Side-chain swaps in a minibinder against Turneriella parva RsbU

The binder covers a surface formed mainly by β-strands and their adjoining loops on the serine phosphatase RsbU of Turneriella parva. Every structure and outcome described here is computed, and none has been tested in the laboratory.

Target sequence: MCRVRKEFRAEKAAIPQVHDFVRSTLEANGVQGVSRDDLVLACDEAATNIVEHGFTGKSGMTNGDPHFILALNCRQNRVTATFFDSGAKFDPRTAALPDFRKNLAGERRGGYGVYMIRRLVDKIVYSARRRLNITRLVKEVSG

Starting binder, 76 residues: NEPWKEMVLNIAEWLPDSADGTLEKVDDENFILRIRMKDEDTGEMVIRKIDFNISDAGLNKAMDQMVFATVDLLDQ

A model of the two together, with the target as the first chain:
């Protein structure tokens, strides 16, 4: 059982920090195997989206020091990762399909991350208000 | 340093439609956040009061309370 959160600067260096935070938290709480690996990878991609896309063209820039929060909630049969960010709206459930031909040609970081998140987790909950995105990734685990 | 204040206030405003989050300034460093929340046992709306100081420790506690109150509401 766990309830932990961590704040990250929205910068490339935060992506490996998210990776380590999620992996170590899940390991310490007995979440292992494919379920752990899938959620870690989904969180990597979600953090990448925030860092690379959420603040580069966002309206209403925050004081030039963007952050996001990741909260992990580990229960016996379920793990939830919830991202809070003040970047541009981005609903991973309904984001436009990437242009497969363009993305196949050379984009290593684009569009495919969203598809991976959809495949790696069991449920995505997204809510957006004026200045806040909340994205929750739900992974079922066997108890 | 302003991003964390803005994020805390944004999270407080995100609570459910029946919730009413208000921020009251007590003095330059101390605030009270009042949130109307549903009591799961009775179904009645109750007011939850969170006192916080804008010091690093006070903001961390307020942030924890807000983040996990929101997470709990999303789990329902």
């Amino acid at each position: 059982m766990c309830r932990v959160r961590k704040e990250f600067r929205a910068e490339k260096a935060a992506i490996p920090q998210v990776h380590d935070f999620v992996r170590s938290t899940l390991e310490a709480n007995g979440v292992q195997g494919v379920s752990r690996d899938d959620l870690v990878l989904a969180c990597d991609e979600a953090a990448t989206n925030i860092v690379e896309h959420g603040f580069t063209g966002k309206s209403g820039m925050t004081n030039g020091d963007p952050h996001f929060i990741l909260a992990l909630n580990c229960r016996q049969n379920r793990v939830t990762a919830t991202f809070f960010d003040s970047g541009a709206k981005f609903d991973p459930r309904t984001a436009a399909l990437p242009d497969f031909r363009k993305n196949l040609a050379g984009e290593r970081r684009g569009g495919y991350g969203v598809y991976m998140i959809r495949r790696l987790v069991d449920k995505i909950v997204y809510s957006a208000r004026r200045r806040l995105n909340i994205t929750r990734l739900v992974k079922e685990v066997s108890g | 340093n302003e991003p964390w204040k803005e994020m805390v206030l944004n999270i407080a405003e995100w609570l459910p439609d029946s919730a009413d989050g208000t921020l009251e300034k007590v003095d330059d460093e101390n605030f009270i956040l009042r949130i109307r929340m549903k009591d799961e046992d009775t179904g009645e709306m109750v007011i939850r009061k969170i006192d916080f100081n804008i010091s690093d420790a006070g903001l961390n506690k307020a942030m924890d309370q807000m983040v996990f109150a929101t997470v709990d509401l999303l789990d329902q």

Each variant is made from, and compared with, the parent sequence, meaning the best design up to that point. The starting binder has no reliable placement on the target. Residues belong to the binder unless marked as the target's.

Variant 1. With lysine in place of Pro3, isoleucine in place of Leu15 and methionine in place of Asp72, the binder is predicted to bind worse. The first two swaps lie in helix 1 and the third in helix 2. Neither sequence docks convincingly, so contacts offer no explanation.

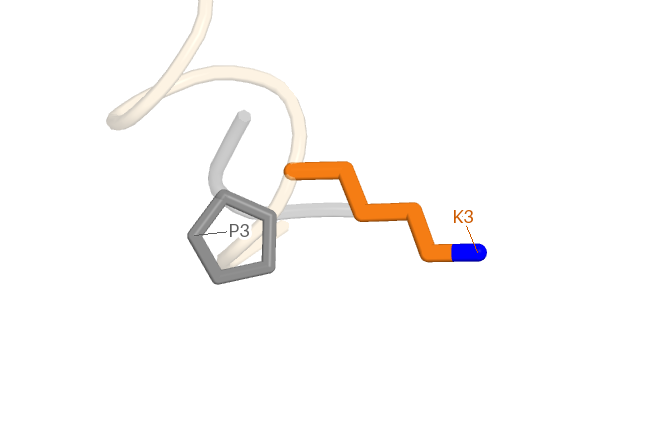
Lysine (orange) in place of Pro3 (gray), with the old binder overlaid on the new pose and no target residue (blue in other close-ups) near enough to draw. Each close-up shows one of several predicted models, with close polar atoms joined by dashes; a bond that most other predictions lack is treated as absent in the text.

Variant 2. Serine in place of Asp64 gives weaker predicted binding. Helix 2 loses a negative charge, but the binder's position remains too uncertain to suggest a cause.

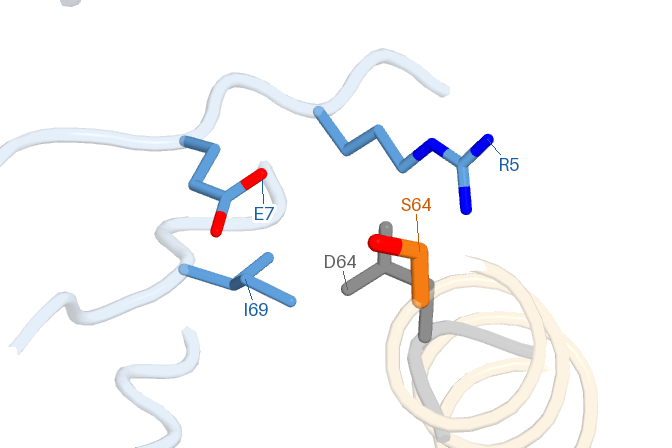
Serine in place of Asp64 near target Arg5, Glu7 and Ile69, with the old binder overlaid on the new pose.

Variant 3. A binder with leucine in place of Glu6, tyrosine in place of Met7 and alanine in place of Val67 is predicted to bind worse. Both helices change, again without a dependable interface to interpret.

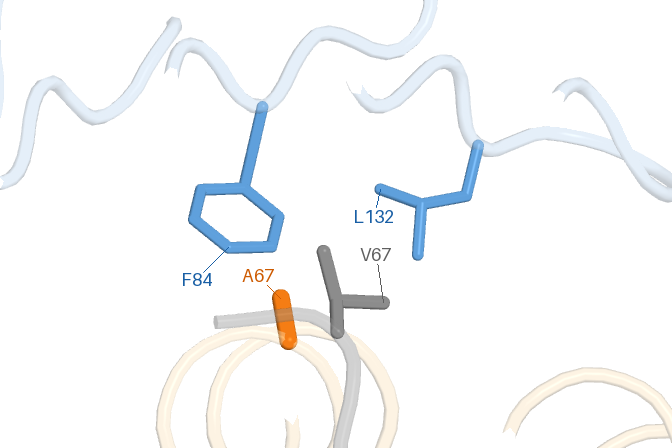
Alanine in place of Val67 near target Phe84 and Leu132, with the old binder overlaid on the new pose.

Variant 4. With threonine in place of Val71, the binder is predicted to bind far better. It now takes a defined position, with the backbone of this helix 2 residue hydrogen-bonded to target Arg136. Threonine keeps valine's branched shape but trades a methyl for a hydroxyl, which may suit partly polar surroundings; the backbone bond alone does not explain the gain. This variant becomes the parent sequence.

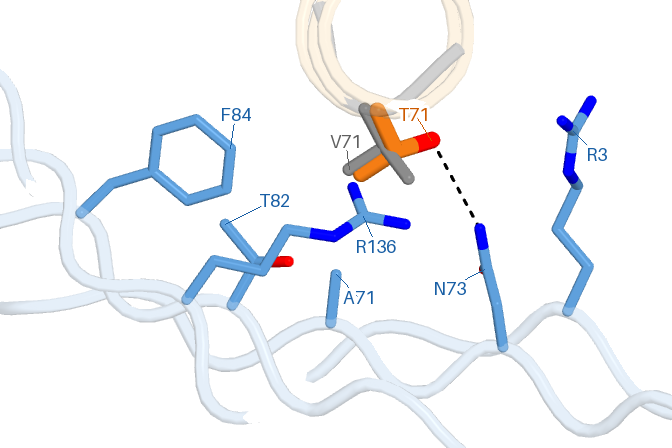
Threonine in place of Val71, with target Asn73, Thr82, Phe84 and Arg136.

Variant 5. Alanine in place of Pro16, glutamate in place of Asp17 and serine in place of Asp64 give far tighter predicted binding. Position 16 makes no lasting target contact either way, though removing proline may steady helix 1. Asp17 rests against target Arg129 and forms salt bridges with target Arg129 and Arg130, whereas Glu17 keeps only the bridge to the former. At position 64, a hydrogen bond replaces the salt bridge to target Arg5. Elsewhere, Trp4 gains packing against target Phe68 and Ile69, and Glu13 pairs with target Arg129. No swap can be credited alone, and all three pass into the parent sequence.

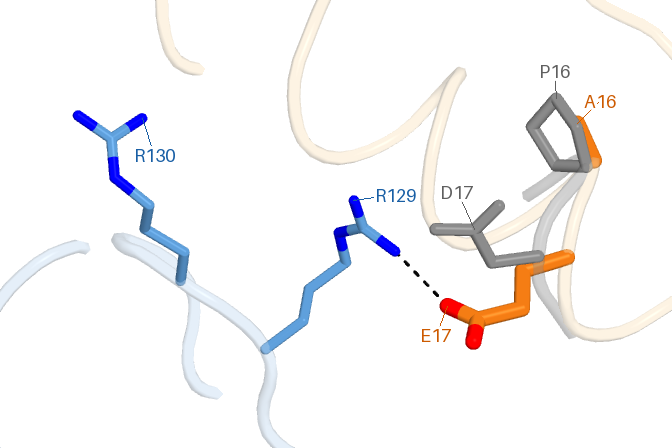
Glutamate in place of Asp17 and alanine in place of Pro16, with target Arg129 and Arg130.

Variant 6. With serine in place of Asn10, glycine in place of Ser64 and proline in place of Asp75, predicted binding is far weaker. Position 10 loses its hydrogen bond to the backbone of target Arg131, and Gly64 only grazes target Arg5. Pro75 gives up salt bridges to target Arg75 and Arg136 for a backbone hydrogen bond to the latter and contact with target Val125. Glycine and proline may also destabilize helix 2.

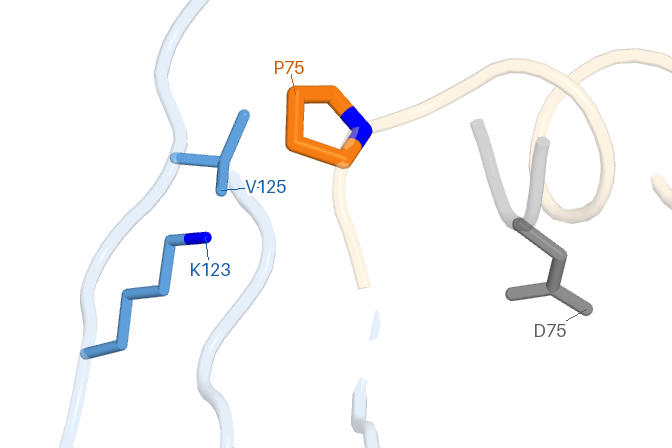
Proline in place of Asp75 near target Lys123 and Val125, with the old binder overlaid on the new pose.

Variant 7. Tyrosine in place of Val67 yields a binder predicted to bind far worse. Both side chains lie against target Arg5, Ile69 and Phe84. The backbone of binder Phe68 gains a hydrogen bond to target Arg3, but Trp4 leaves target Phe68 and Asn10 loses its hydrogen bond. The large ring probably shifts the helices at a site suited to valine.

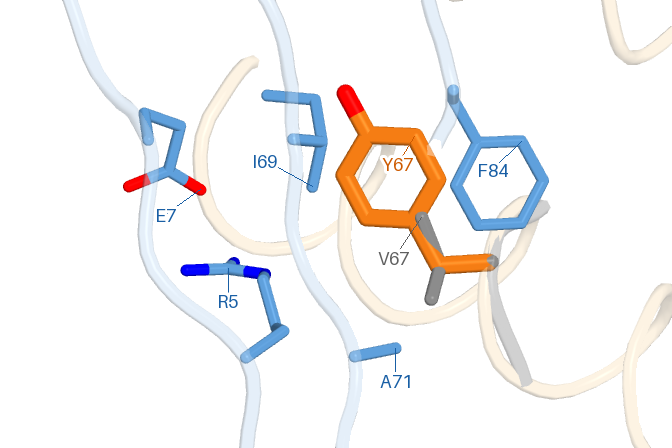
Tyrosine in place of Val67, with target Arg5, Ile69 and Phe84.

Variant 8. Isoleucine in place of Glu6, isoleucine in place of Val67 and valine in place of Leu74 make predicted binding much weaker. Position 67 keeps its partners, and position 74 still touches target Arg136. Position 6 loses its salt bridge to target Arg131, and Asn10 and Glu13 lose their contacts as well. New contacts from Glu17, Ser18 and Met63 evidently do not compensate.

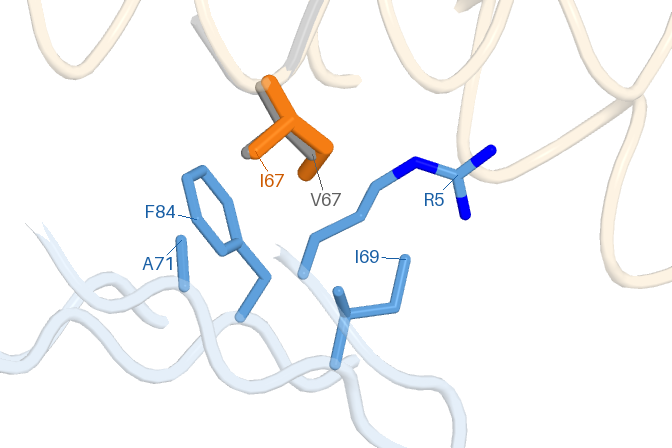
Isoleucine in place of Val67, with target Arg5, Ile69, Ala71 and Phe84.

Variant 9. Carrying proline in place of Glu6, proline in place of Ile11 and isoleucine in place of Glu13, the binder is predicted to bind far more weakly. Both glutamates' salt bridges disappear, and Ile13 leans on target Arg130 instead. Position 11 retains target Leu132 but no longer reaches target Phe84. Prolines lack the backbone amide hydrogen and probably distort helix 1.

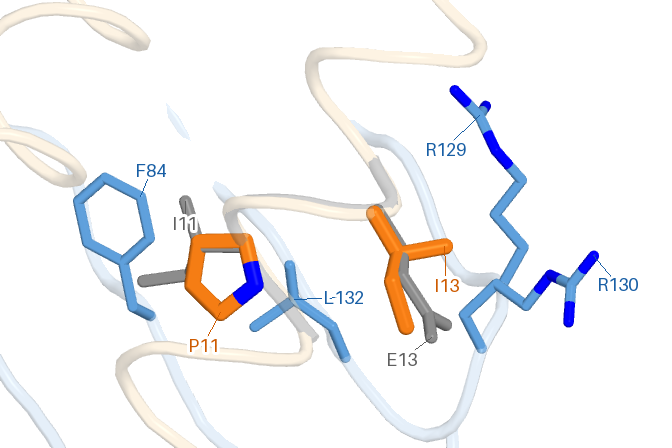
Proline in place of Ile11 and isoleucine in place of Glu13, with target Phe84, Arg129, Arg130 and Leu132.

Variant 10. With tryptophan in place of Ile11, the binder is predicted to bind far worse. The ring keeps target Phe84 and Leu132 and adds target Ile69. However, Pro3, Trp4 and Met7 part from target His67, Phe68 and Ile69, respectively, suggesting that the added bulk displaces the start of helix 1.

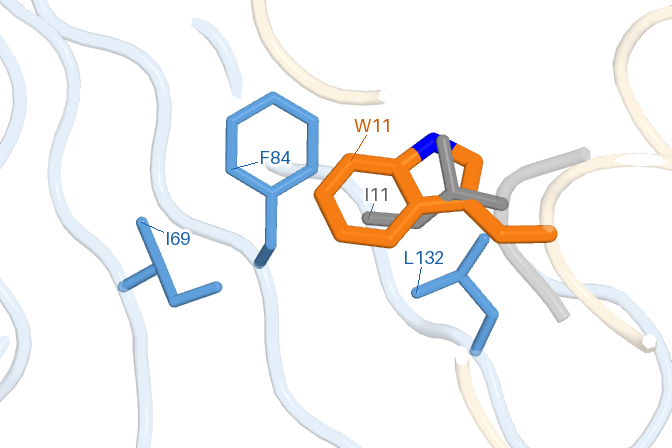
Tryptophan in place of Ile11, with target Ile69, Phe84 and Leu132.

Variant 11. Tyrosine in place of Met7, glutamine in place of Asn60 and tyrosine in place of Phe68 give weaker predicted binding. Gln60 preserves the hydrogen bonds to target Arg5. Both tyrosines keep the earlier packing and add hydrogen bonds, Tyr7 to target His67 and Phe84, and Tyr68 to target Arg3 and Arg5. Yet Pro3, Trp4 and Asn10 lose contacts, so helix 1 may sit less well.

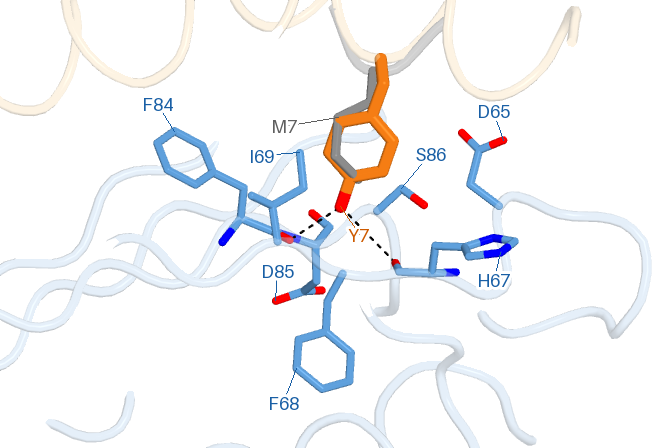
Tyrosine in place of Met7, with target His67, Ile69, Phe84 and Asp85.

Variant 12. With serine in place of Asn53, serine in place of Asn60 and aspartate in place of Ser64, predicted binding is essentially unchanged. Position 53, in strand 3, stays off the interface. Ser60 maintains the hydrogen bonds to target Arg5, and Asp64 restores a salt bridge to it. This arginine appears to accept neutral or acidic partners. The parent sequence is retained.

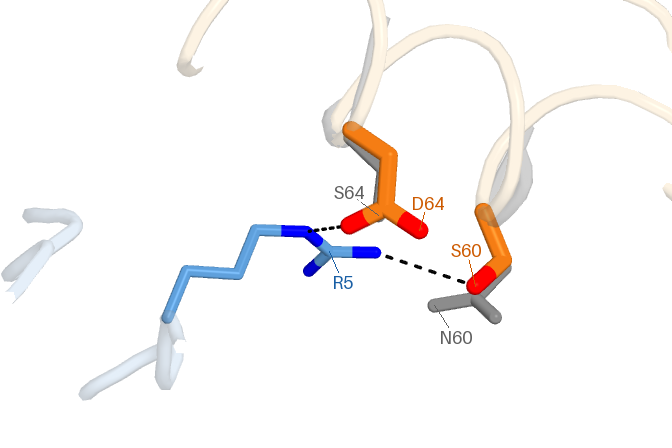
Serine in place of Asn60 and aspartate in place of Ser64, with target Arg5.

Variant 13. Glutamine in place of Glu6 leaves predicted binding about the same. The salt bridge to target Arg131 goes, as does that between Glu13 and target Arg129, which gains contacts from Glu17 and Ser18. These bridges seem dispensable or replaceable. The swap is not kept.

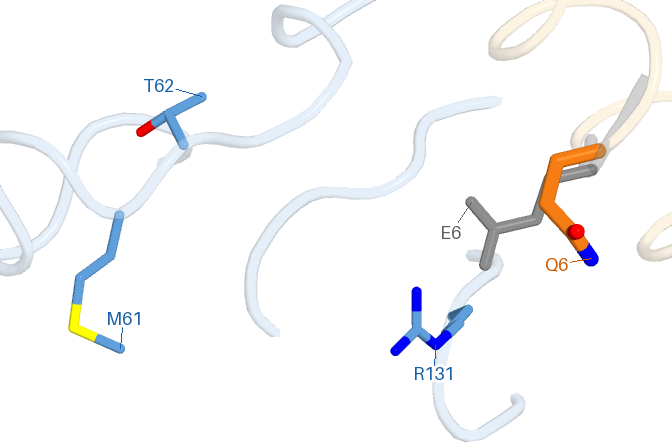
Glutamine in place of Glu6, with target Met61, Thr62 and Arg131.

Variant 14. A binder with isoleucine in place of Glu13, asparagine in place of Ser64 and isoleucine in place of Phe68 is predicted to bind more weakly. Position 13 loses its salt bridge and position 64 its hydrogen bond. Whereas binder Phe68 spans target Arg3, Val4 and Arg5, isoleucine reaches only the first. A broad ring may cover this strand better, though its effect is not isolated.

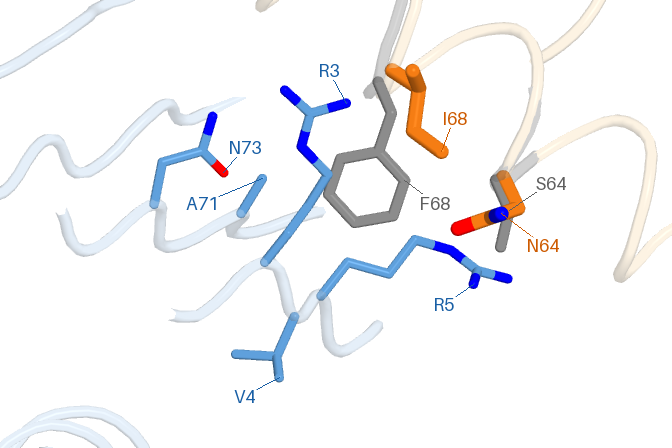
Isoleucine in place of Phe68 and asparagine in place of Ser64, with target Arg3, Val4 and Arg5.

Variant 15. Tyrosine in place of Glu6, proline in place of Glu13 and arginine in place of Val67 make predicted binding far worse. The binder no longer has a reliable placement. Plausibly, arginine brings bulk and positive charge into valine's snug site beside target Arg5, while helix 1 suffers from the proline and the loss of acidic side chains.

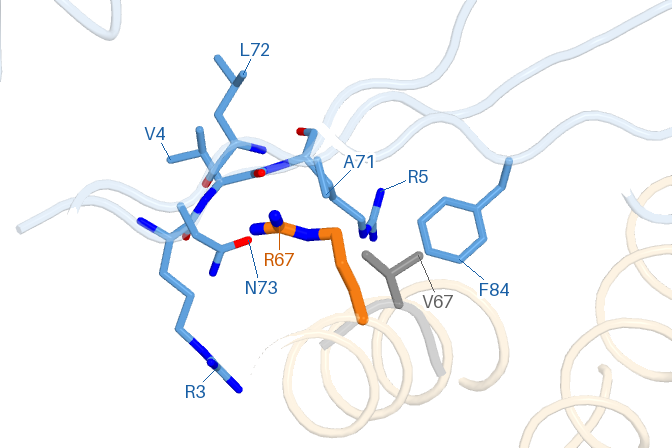
Arginine in place of Val67 near target Arg3, Arg5 and Phe84, with the variant overlaid on the earlier pose.

Variant 16. With methionine in place of Ile11, the binder is predicted to bind about equally well. Both residues touch target Phe84 and Leu132, suggesting that a flexible nonpolar chain of similar volume suffices. The parent sequence keeps isoleucine.

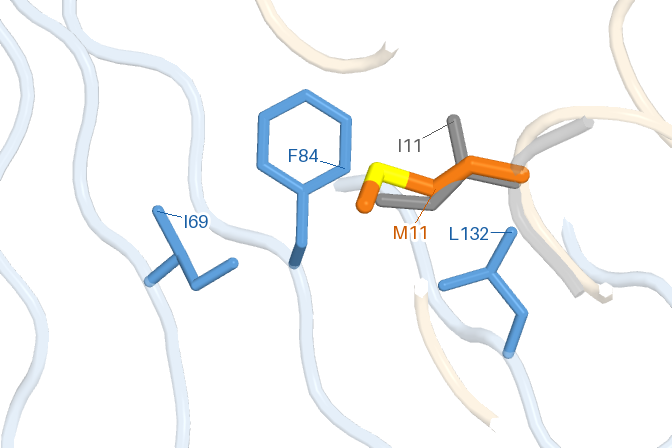
Methionine in place of Ile11, with target Ile69, Phe84 and Leu132.

Variant 17. Histidine in place of Glu6, glutamate in place of Ile11 and tyrosine in place of Glu17 give far weaker predicted binding. No convincing docked position remains. Burying a carboxylate against target Phe84 and Leu132 is a likely cost, although the acidic partners of target arginines at positions 6 and 17 are removed too.

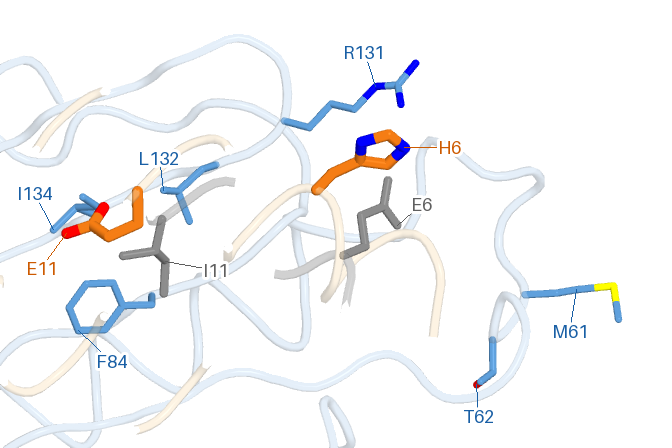
Glutamate in place of Ile11 and histidine in place of Glu6, with target Phe84, Arg131 and Leu132.

Variant 18. With aspartate in place of Glu13, tryptophan in place of Glu17 and glutamine in place of Met63, predicted binding stays about level. Asp13 bridges to target Arg130 as well as target Arg129, while Trp17 exchanges a salt bridge to the latter for packing. Gln63 adds hydrogen bonds to methionine's neighbors, target Arg5 and Glu7, and reaches target Ile69. Contacts lost by Met7 and Asn10 may offset these gains, and the parent sequence stands.

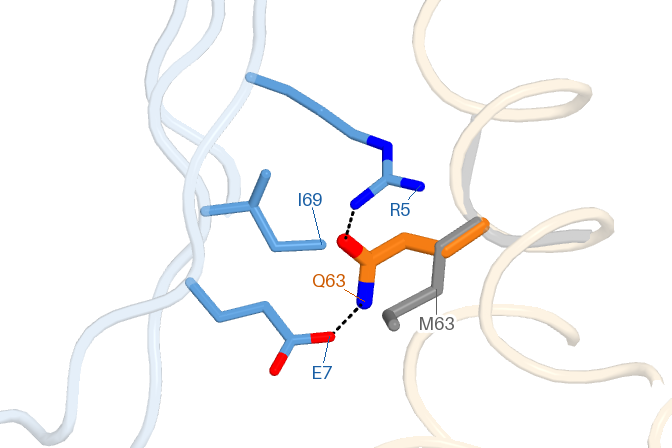
Glutamine in place of Met63, with target Arg5, Glu7 and Ile69.

The best design overall is variant 5, carrying Ala16, Glu17, Ser64 and Thr71. Its interface is confidently modelled, and it is predicted to bind far better than the start.

Final sequence: NEPWKEMVLNIAEWLAESADGTLEKVDDENFILRIRMKDEDTGEMVIRKIDFNISDAGLNKAMSQMVFATTDLLDQ

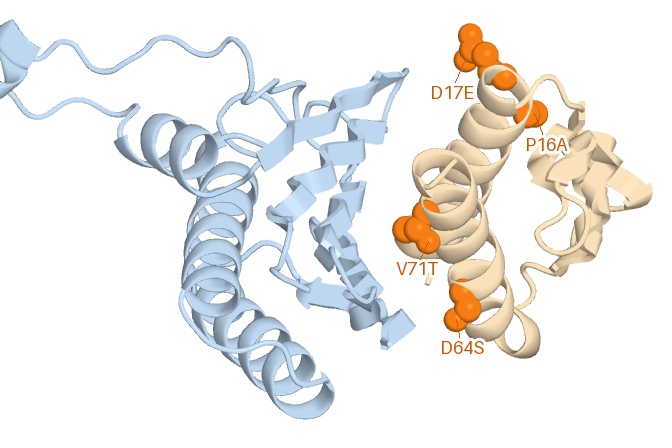
The whole final complex, with the target pale blue, the binder pale orange and side chains that differ from the start as orange spheres.

The predictions favor two helices presenting nonpolar side chains to target Ile69, Phe84 and Leu132, with polar partners for the surrounding arginines. Threonine at position 71, which finally rests against target Asn73 and Thr82, gives the only gain traced to a single swap. Compact valine is favored at 67, and isoleucine or methionine at 11. Trp4, Met7, Trp14 and binder Phe68 extend the packing, although none is varied alone.

Around this core, the predictions favor small polar or acidic partners for target Arg5: asparagine or serine at 60, and serine or aspartate at 64. Asp72 pairs with target Arg3, and Asp75 with target Arg75 and Arg136, while individual salt bridges from positions 6, 13 and 17 appear replaceable. Large aromatic rings at 11 and 67 are best avoided. Combined swaps also argue, less directly, against charge at those two positions and against new proline or glycine within the contacting helices.